The binder covers a patch of the target where exposed β-strands meet neighbouring loops. This part of the target, glyoxalase domain-containing protein 5, offers strand backbone for pairing, lysine and arginine side chains that carry positive charge, and a few greasy residues between them. The binder is a nanobody, a single antibody domain that makes contact through its variable loops (CDRs) and some of the framework beside them. The structures here are computed models, and every change in binding is likewise a prediction, not a measurement.

Target sequence: MLPLCRLLSRRAQVPSHLSRCLSDSRPPFRIQRLDHLVLTVRNLDKTIKFYTKVLGMEATTFKGGRKALSFGIQKINLHETGKEFEPKASLPTPGSADLCLITETPLTTVVQHLKVCGVPIEEGPVSRTGAVGEITSVYLRDPDHNLIEVSNYESNDKKN

Starting binder sequence: EVQLVESGGGLVQAGGSLRLSCAASGSISNAAKVGWYRQAPGKQRVVVASIDSGGDLSYSNSVKGRFTISRDNAKNTVYLQMNSLKPEDTAVYYCWLLMVNGKIYWGQGTQVTVSS

Co-folded model of the target and the binder:
């Protein structure tokens, strides 16, 4: 007798359209990456100027006039508050985002550039836990006071 | 594995035009995104233009209205028509391809030089 007689053995069924006799298996699909986020901002021009001059993102235009900020193979789509495109977040709120951006540029170079731009560093360099390991981070605010973390996976152990 | 080969770069006077081509060794009809990046001397590689799988076009604001991206799926080729060229467009132009499995392929690059 092989272990093939495993029927749906868990059957506490409430509600009935969600069968509790089925195992909690993984979905039949796989998410590969974050393609983009949408930020709702108070002023498109200020936001574009900040992200291009301070963070080196590329401003792009798509779909007949919509604005985005490209970096790597991702983008941040921009909606101006009160003029959001559908479909949208239920509560599109300027300043509600907390983003971590990875760079291979040494953070000393990043810090010097922020000083040249007159952008205050709210915190850092400090050690943090990233998605796949330890990161060193600096924190700043964008024009809507979103928290922006700029981080590098290269550790400070090359200090020696 | 997919190989990408760019062609059509060269030296051109400001106000002139060039057409870049990118030949892929495999089908591009199943790509999630195809496009062009460029790297100017002493700068990081940045997006120029792209086409996603739904056919939607995206352009850097620095080239919108001057450059046109297109593709020919039957020839597995992506094009960049560059009009009204400026010295600021001087860069190495890279074709790139994002496959639906997340794999990214880059070409070797083609030099574009715009003289004043």
């Amino acid at each position: 007798m092989l272990p093939l007689c495993r029927l749906l053995s868990r059957r506490a069924q409430v509600p009935s359209h969600l069968s509790r006799c089925l195992s909690d298996s993984r979905p039949p699909f796989r998410i590969q990456r974050l393609d983009h986020l949408v930020l709702t901002v108070r002023n498109l021009d200020k936001t574009i100027k900040f992200y291009t001059k301070v963070l080196g993102m590329e401003a792009t235009t798509f779909k007949g006039g919509r604005k985005a900020l490209s970096f790597g193979i991702q983008k941040i789509n921009l909606h101006e508050t009160g003029k959001e495109f559908e479909p949208k977040a239920s509560l599109p709120t300027p300043g509600s985002a907390d983003l971590c951006l990875i760079t291979e540029t040494p953070l000393t170079t990043v810090v010097q550039h922020l000083k040249v731009c007159g952008v205050p560093i709210e915190e850092g360099p400090v050690s943090r836990t990233g998605a796949v390991g330890e990161i060193t981070s600096v924190y700043l605010r964008d024009p809507d006071h979103n928290l922006i973390e700029v981080s590098n996976y290269e550790s400070n152990d090359k200090k020696n | 594995e997919v190989q990408l080969v760019e062609s059509g770069g060269g030296l051109v006077q400001a106000g002139g035009s060039l057409r870049l081509s990118c030949a892929a060794s495999g089908s591009i009809s199943n790509a999630a995104k195809v496009g062009w990046y460029r790297q100017a001397p002493g700068k990081q590689r940045v997006v120029v233009a792209s086409i996603d799988s739904g056919g939607d076009l995206s352009y850097s604001n620095s080239v919108k209205g001057r450059f046109t991206i297109s593709r020919d799926n039957a020839k597995n080729t992506v094009y960049l028509q560059m009009n009204s060229l400026k010295p600021e467009d001087t860069a190495v132009y890279y074709c790139w391809l994002l496959m639906v499995n997340g794999k990214i392929y880059w070409g070797q690059g083609t030099q574009v030089t715009v003289s004043s």

Both chains are numbered sequentially from their first residue, so the binder's numbers do not follow an antibody scheme.

In the starting model, the stretch of binder from CDR2 into the framework runs along the target's strand. The backbones of the binder's Y59 and N61 hydrogen-bond to those of the target's T61 and A59. Nearby, D56 packs against the target's K63, and V47 against E58 and S70. CDR3 reaches the loops: G102 hydrogen-bonds through its backbone to Q32, and I104 packs on I73. Each variant below is built on the running best, which at first is this starting design.

The first variant is L57I/L98W, with one substitution in CDR2 and one in CDR3. Predicted binding against the target: likely worse than that of the running best, which stays in place. L57 lies lightly against the target's T61, F62 and K63, and L98 only grazes R33. Neither replacement is placed with confidence, so the contacts do not explain the drop or divide it between the two.

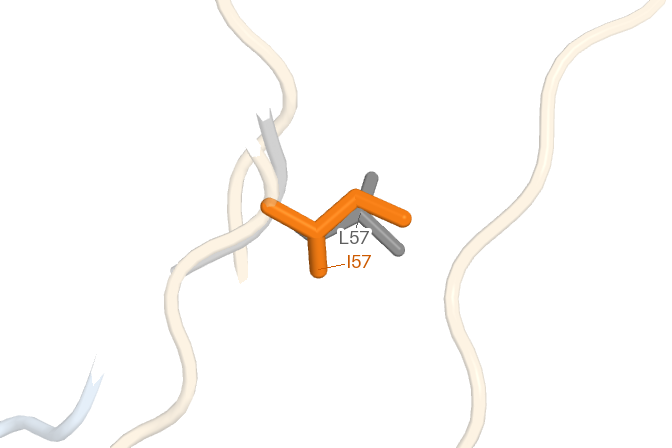
Close-up of the binder's L57I, with the old side chain in gray and the new one in orange; no target residue, which would be blue, is close enough to be drawn. The close-ups each come from a single predicted structure, whose polar contacts are dashed; only those that persist from model to model count as bonds in the text.

Next, the binder is changed by G102D/I104P, both in CDR3. What follows for predicted binding is enhancement, and the pair is carried forward. G102 has only its backbone bond to the target's Q32, whereas D102 forms a salt bridge with R33. I104 gives up its packing on I73, and P104 has no steady contact. The gain plausibly reflects opposite charges meeting at R33, though the two substitutions are not tested apart.

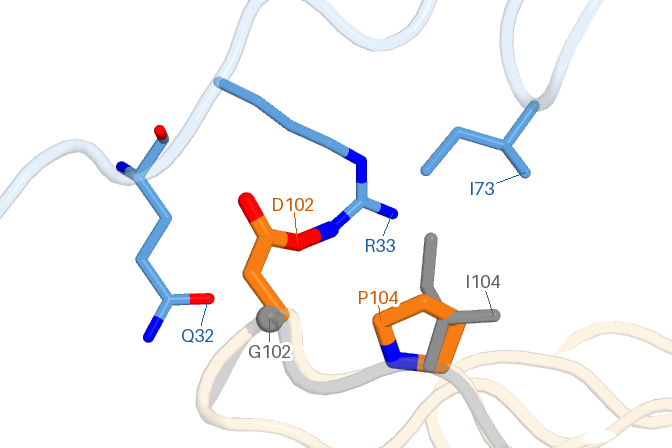
Close-up of G102D and I104P in the binder, with the target's Q32, R33 and I73.

In the model, Y59L, a single substitution at the end of CDR2, appears to compromise binding, and the running best is kept. Y59 pairs backbone to backbone with the target's T61, while L59 has no reliable placement. Leucine lacks tyrosine's aromatic ring and hydroxyl, and their loss may be what costs here.

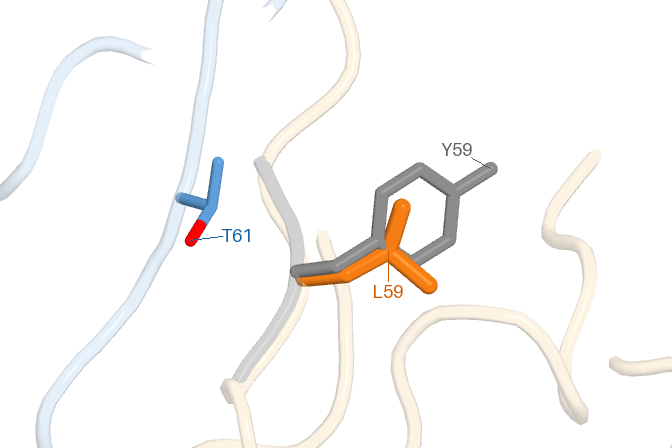
Close-up of Y59L in the binder, with the target's T61.

The next variant is S58D/N101S, in CDR2 and CDR3. Predicted binding against the target: likely far worse than that of the running best, which is unchanged. S58 sits lightly beside the target's T60, T61 and F62, and N101 beside Q32. The model is unsure where either new side chain goes, so the size of the fall has no clear structural explanation.

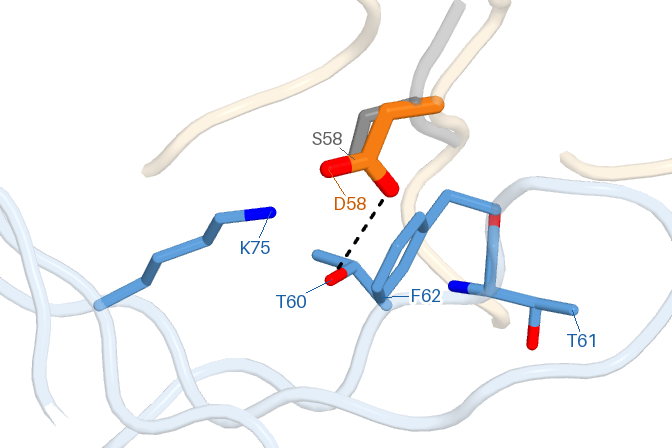
Close-up of S58D in the binder, with the target's T60, T61, F62 and K75.

The binder is now changed by Y59L/L98Y. What follows for predicted binding is severe impairment, and neither substitution is kept. Y59L is already predicted to hurt on this same background, and adding L98Y brings no rescue. Neither L59 nor Y98 is confidently placed, so the contacts do not show why the pair fares so badly.

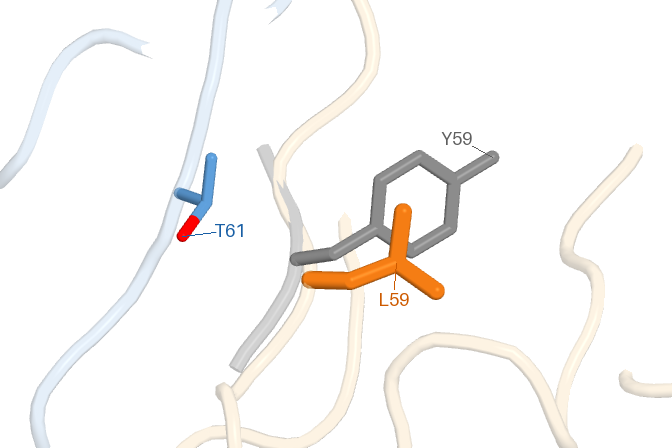
Close-up of Y59L in the binder, with the target's T61.

In the model, L57W/S58E/L98F, two substitutions in CDR2 and one in CDR3, appears to boost binding, and it becomes the running best. W57 packs on the target's F62 and K63, where L57 made only light contact. E58 hydrogen-bonds to T60, packs on T60 and F62, and forms a salt bridge with K75. F98 packs on R33 and I73. There are costs: D56 loses its packing on K63, and the binder's K33 now lies near K75, which has the same charge. Larger aromatic surfaces and a matched charge probably help together, but their shares are unknown.

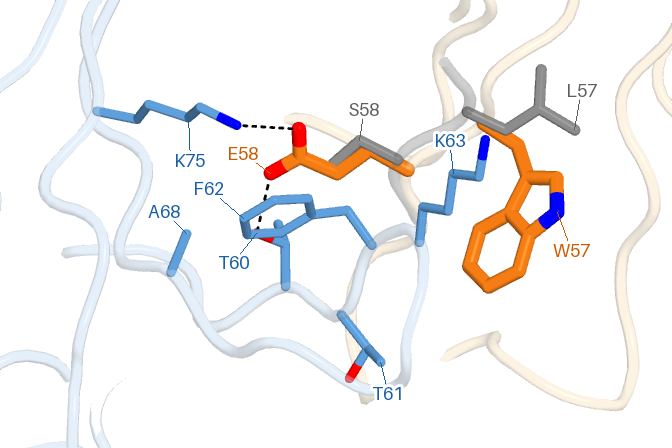
Close-up of L57W and S58E in the binder, with the target's T60, T61, F62, K63, A68 and K75.

The next variant is D56E/N101D, in CDR2 and CDR3. Predicted binding against the target: likely worse than that of the running best, which stays. D56 holds a salt bridge with the target's K63, but E56 makes only slight contact. N101 packs on Q32, and D101 mostly loses that touch. Glutamate has the same charge as aspartate but is longer, so the fit at K63 may depend on length as well as charge.

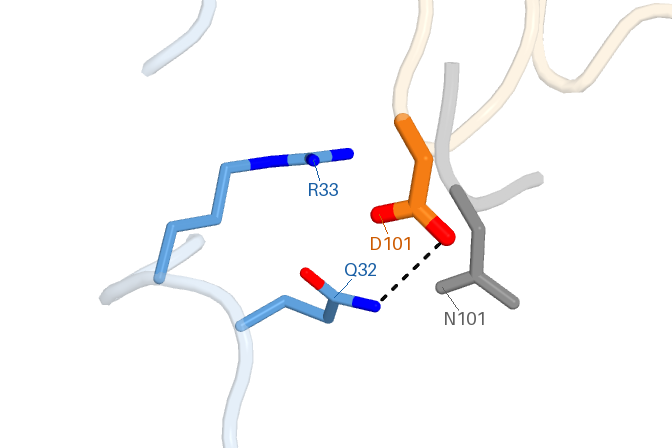
Close-up of N101D in the binder, with the target's Q32 and R33.

The binder is changed by D56E/E58T/F98W. What follows for predicted binding is impairment, and none of the three is adopted. E56 packs on the target's K63 without the salt bridge. T58 still packs on T60 and F62 but loses both the hydrogen bond to T60 and the salt bridge with K75. W98 keeps R33 but not I73. The binder's K33 no longer sits close to K75, yet that relief does not offset the rest. Losing charge pairs is a likely part of the cause.

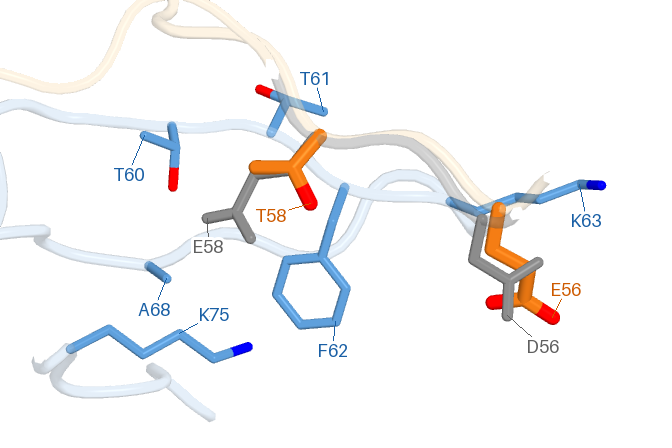
Close-up of D56E and E58T in the binder, with the target's T60, T61, F62, K63, A68 and K75.

In the model, Y59L, now tried alone on the improved background, appears to compromise binding strongly, and Y59 remains. This time L59 is placed and keeps the backbone bond to the target's T61, but the neighbouring W57 loses its packing on F62. The backbone bond is therefore not enough, and the tyrosine side chain may help to hold W57 in position.

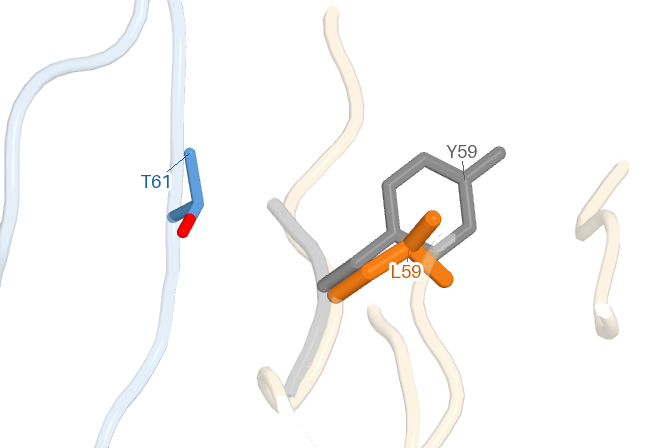
Close-up of Y59L in the binder, with the target's T61.

The next variant is W57D, a single substitution in CDR2. Predicted binding against the target: likely worse than that of the running best, so W57 stays. W57 packs on the target's F62 and K63, while D57 only skims T61, F62 and K63. Aspartate is small and charged, so it probably cannot replace the broad aromatic surface beside F62, even with a lysine nearby.

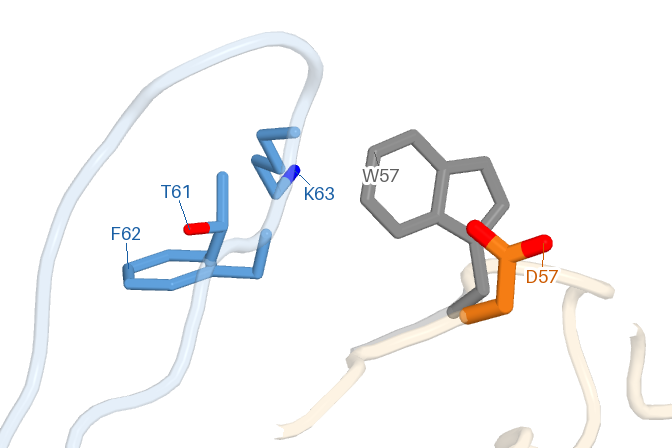
Close-up of W57D in the binder, with the target's T61, F62 and K63.

The binder is changed by F98Y in CDR3. What follows for predicted binding is no net effect, and F98 is retained. F98 packs on the target's R33 and I73. Y98 packs on R33 and adds a hydrogen bond to it, but no longer packs on I73. The polar gain and the greasy loss may roughly cancel.

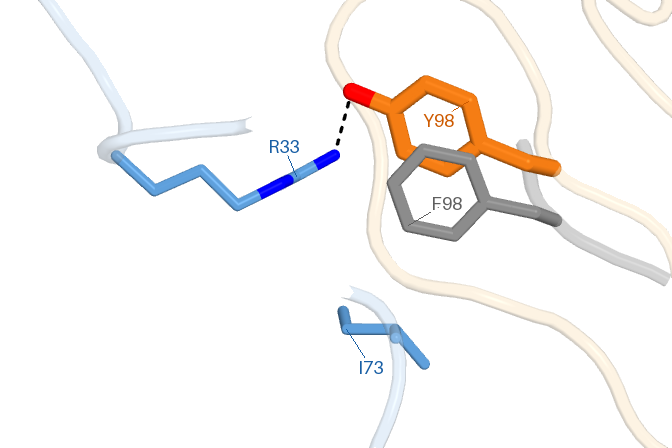
Close-up of F98Y in the binder, with the target's R33 and I73.

In the model, V100R, also in CDR3, appears to boost binding, and it is carried forward. Neither V100 nor R100 has a steady contact with the target. The differences lie elsewhere: D102 again shows its salt bridge with the target's R33, and the binder's K33 moves out of K75's vicinity. Any benefit is thus probably indirect, and the contacts do not show how it arises.

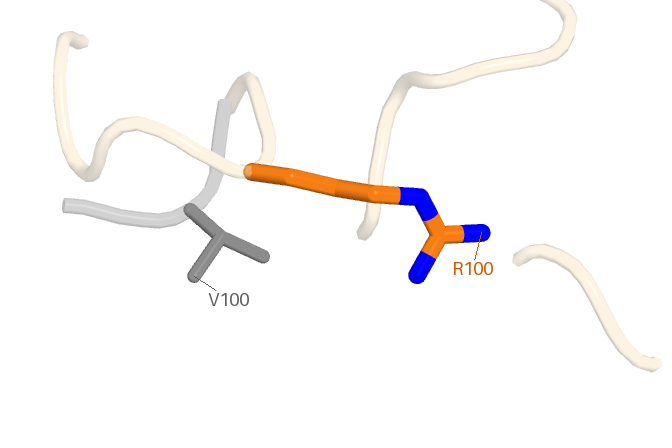
Close-up of V100R in the binder; no target residue is close enough to be drawn.

The next variant is A32L/W96M, in CDR1 and at the start of CDR3. Predicted binding against the target: likely better than that of the running best, which it replaces. None of the old or new side chains touches the target steadily. Elsewhere, P104 now packs on I73 while F98 lets go of R33. The two changes may reshape how the loops rest, but this is a guess, and their effects cannot be separated.

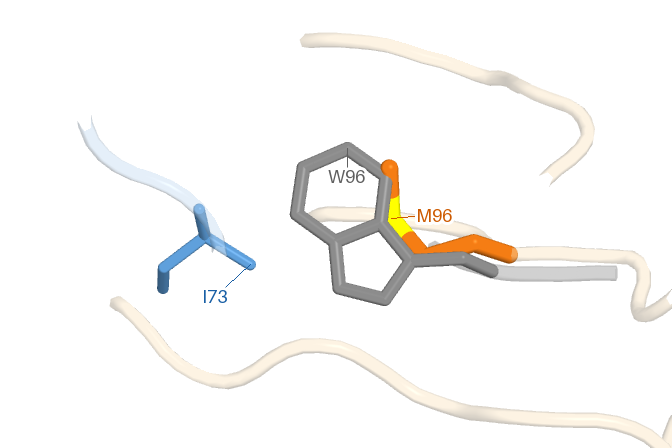
Close-up of W96M in the binder, with the target's I73.

The binder is changed by E58D/Y59F, neighbours in CDR2. What follows for predicted binding is severe impairment, and both original residues stay. D58 keeps the hydrogen bond to the target's T60 and the packing on F62, but loses the salt bridge with K75. F59 keeps the backbone bond to T61, yet W57 again comes away from F62. Aspartate's shorter reach may explain the lost charge pair, though the blame cannot be divided.

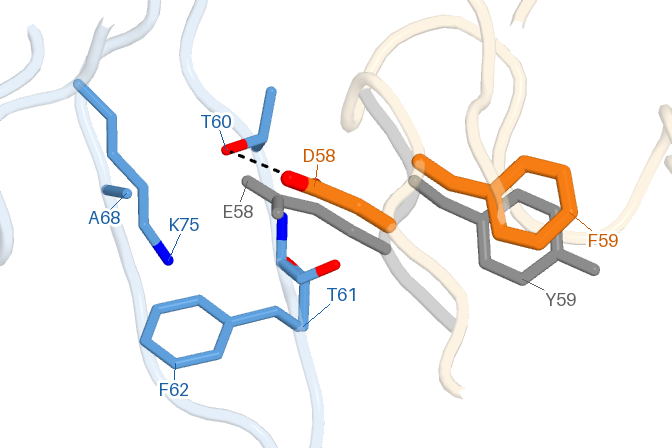
Close-up of E58D and Y59F in the binder, with the target's T60, T61, F62, A68 and K75.

In the model, Y59Q/P104N, in CDR2 and CDR3, appears to compromise binding, and the running best stands. Q59 keeps the backbone bond to the target's T61, but W57 loses F62 and K64 loses T61, while K64 draws near the like-charged K67. N104 has only a faint touch on I73, where P104 packs. A polar side chain is probably a poorer partner for isoleucine.

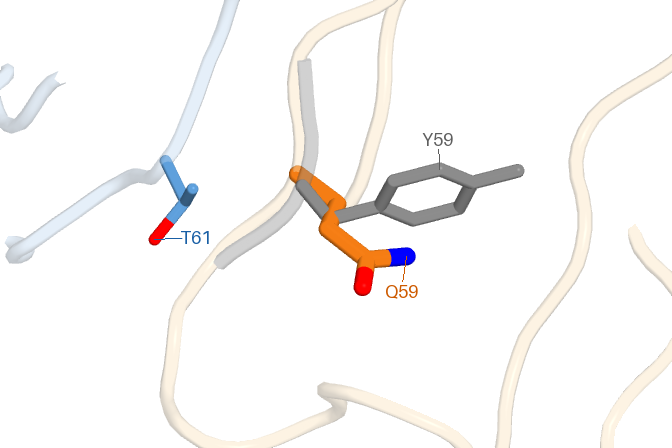
Close-up of Y59Q in the binder, with the target's T61.

The next variant is Y59R/F98I. Predicted binding against the target: likely far worse than that of the running best, which is unchanged. R59 retains the backbone bond to the target's T61, but the packing of W57 on F62 and of K64 on T61 disappears. I98 has no steady contact, whereas F98 packs on I73. Arginine adds positive charge to a surface already rich in lysine, which may contribute.

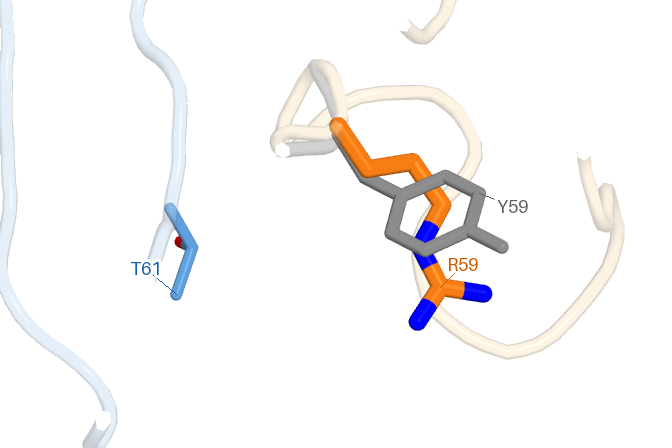
Close-up of Y59R in the binder, with the target's T61.

The binder is changed by D56L/Y59H/F98M. What follows for predicted binding is severe impairment, and nothing is carried over. L56 still packs on the target's K63 but cannot form the salt bridge, because leucine has no charge. H59 keeps the backbone bond to T61, and M98 still packs on I73. W57 and K64 once more lose F62 and T61.

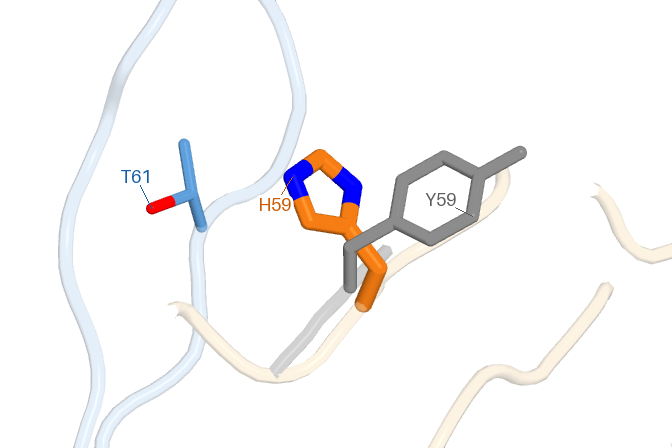
Close-up of Y59H in the binder, with the target's T61.

In the model, E58L/Y59S/D102N appears to compromise binding, and the running best holds. L58 packs on the target's T60, F62 and K75 but gives up the hydrogen bond and salt bridge. S59 keeps its backbone bond to T61, though W57 and K64 again lose their packing. N102 only brushes Q32 and R33, and F98 regains R33. Two neutral side chains replace two negative ones facing positive residues, a likely part of the loss.

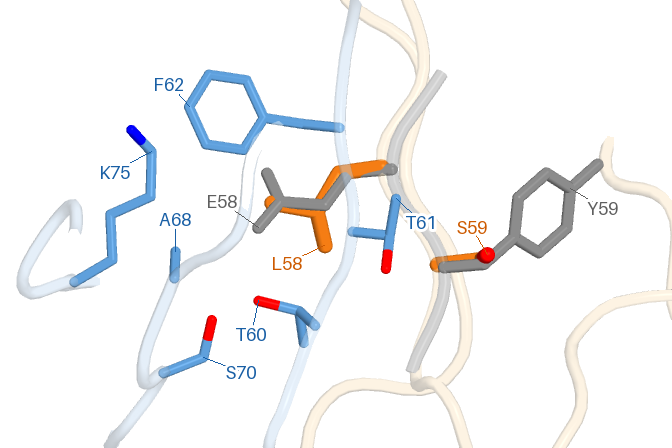
Close-up of E58L and Y59S in the binder, with the target's T60, T61, F62, A68, S70 and K75.

The overall best is therefore the variant completed by A32L/W96M. It also carries L57W, S58E, L98F, V100R, G102D and I104P. It is predicted to bind far better than the starting design, with moderate confidence in its modelled interface.

Final binder sequence: EVQLVESGGGLVQAGGSLRLSCAASGSISNALKVGWYRQAPGKQRVVVASIDSGGDWEYSNSVKGRFTISRDNAKNTVYLQMNSLKPEDTAVYYCMLFMRNDKPYWGQGTQVTVSS

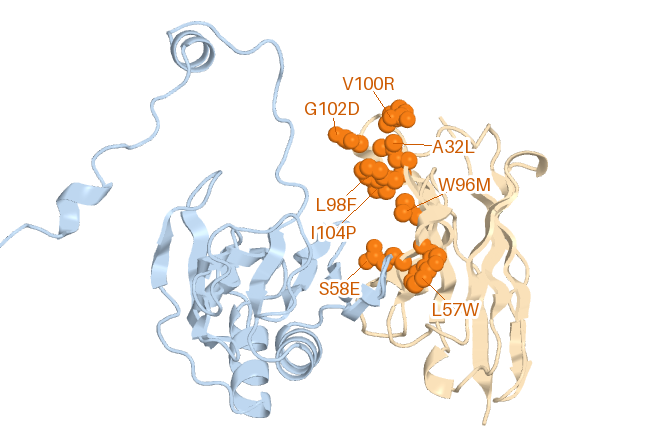
The whole final complex, with the target in pale blue, the binder in pale orange, and the side chains that differ from the start as orange spheres.

What this target wants from a binder, as far as the predictions go, is a strand-like CDR2 edge carrying aromatic and negative side chains, with CDR3 reaching the loops. Position 59 gives the firmest lesson. The predictions favor tyrosine: leucine fails alone on two backgrounds, and F, Q, R, H and S all appear in weaker variants, though always with other changes. Wherever the replacement is confidently placed, the backbone bond to T61 survives but W57 loses F62, so the side chain itself seems to matter.

At position 57, a broad aromatic is favored beside F62, and aspartate alone is worse. At 58, glutamate suits T60 and K75; D, T and L all appear in losing combinations, so its exact value is less certain. Aspartate at 56 facing K63 and at 102 facing R33 is also favored, again from combined changes. At 98, phenylalanine and tyrosine look interchangeable, while the other choices are never tested alone. Proline at 104 is retained, with asparagine there seen only in a weaker pair. R100 helps on its own and L32/M96 as a pair, all without steady contacts, so they offer less of a general rule.

The predictions favor avoiding three things: replacing Y59, trading the aromatic at 57 for a small charged residue, and, more tentatively, removing negative charge opposite K63, K75 and R33.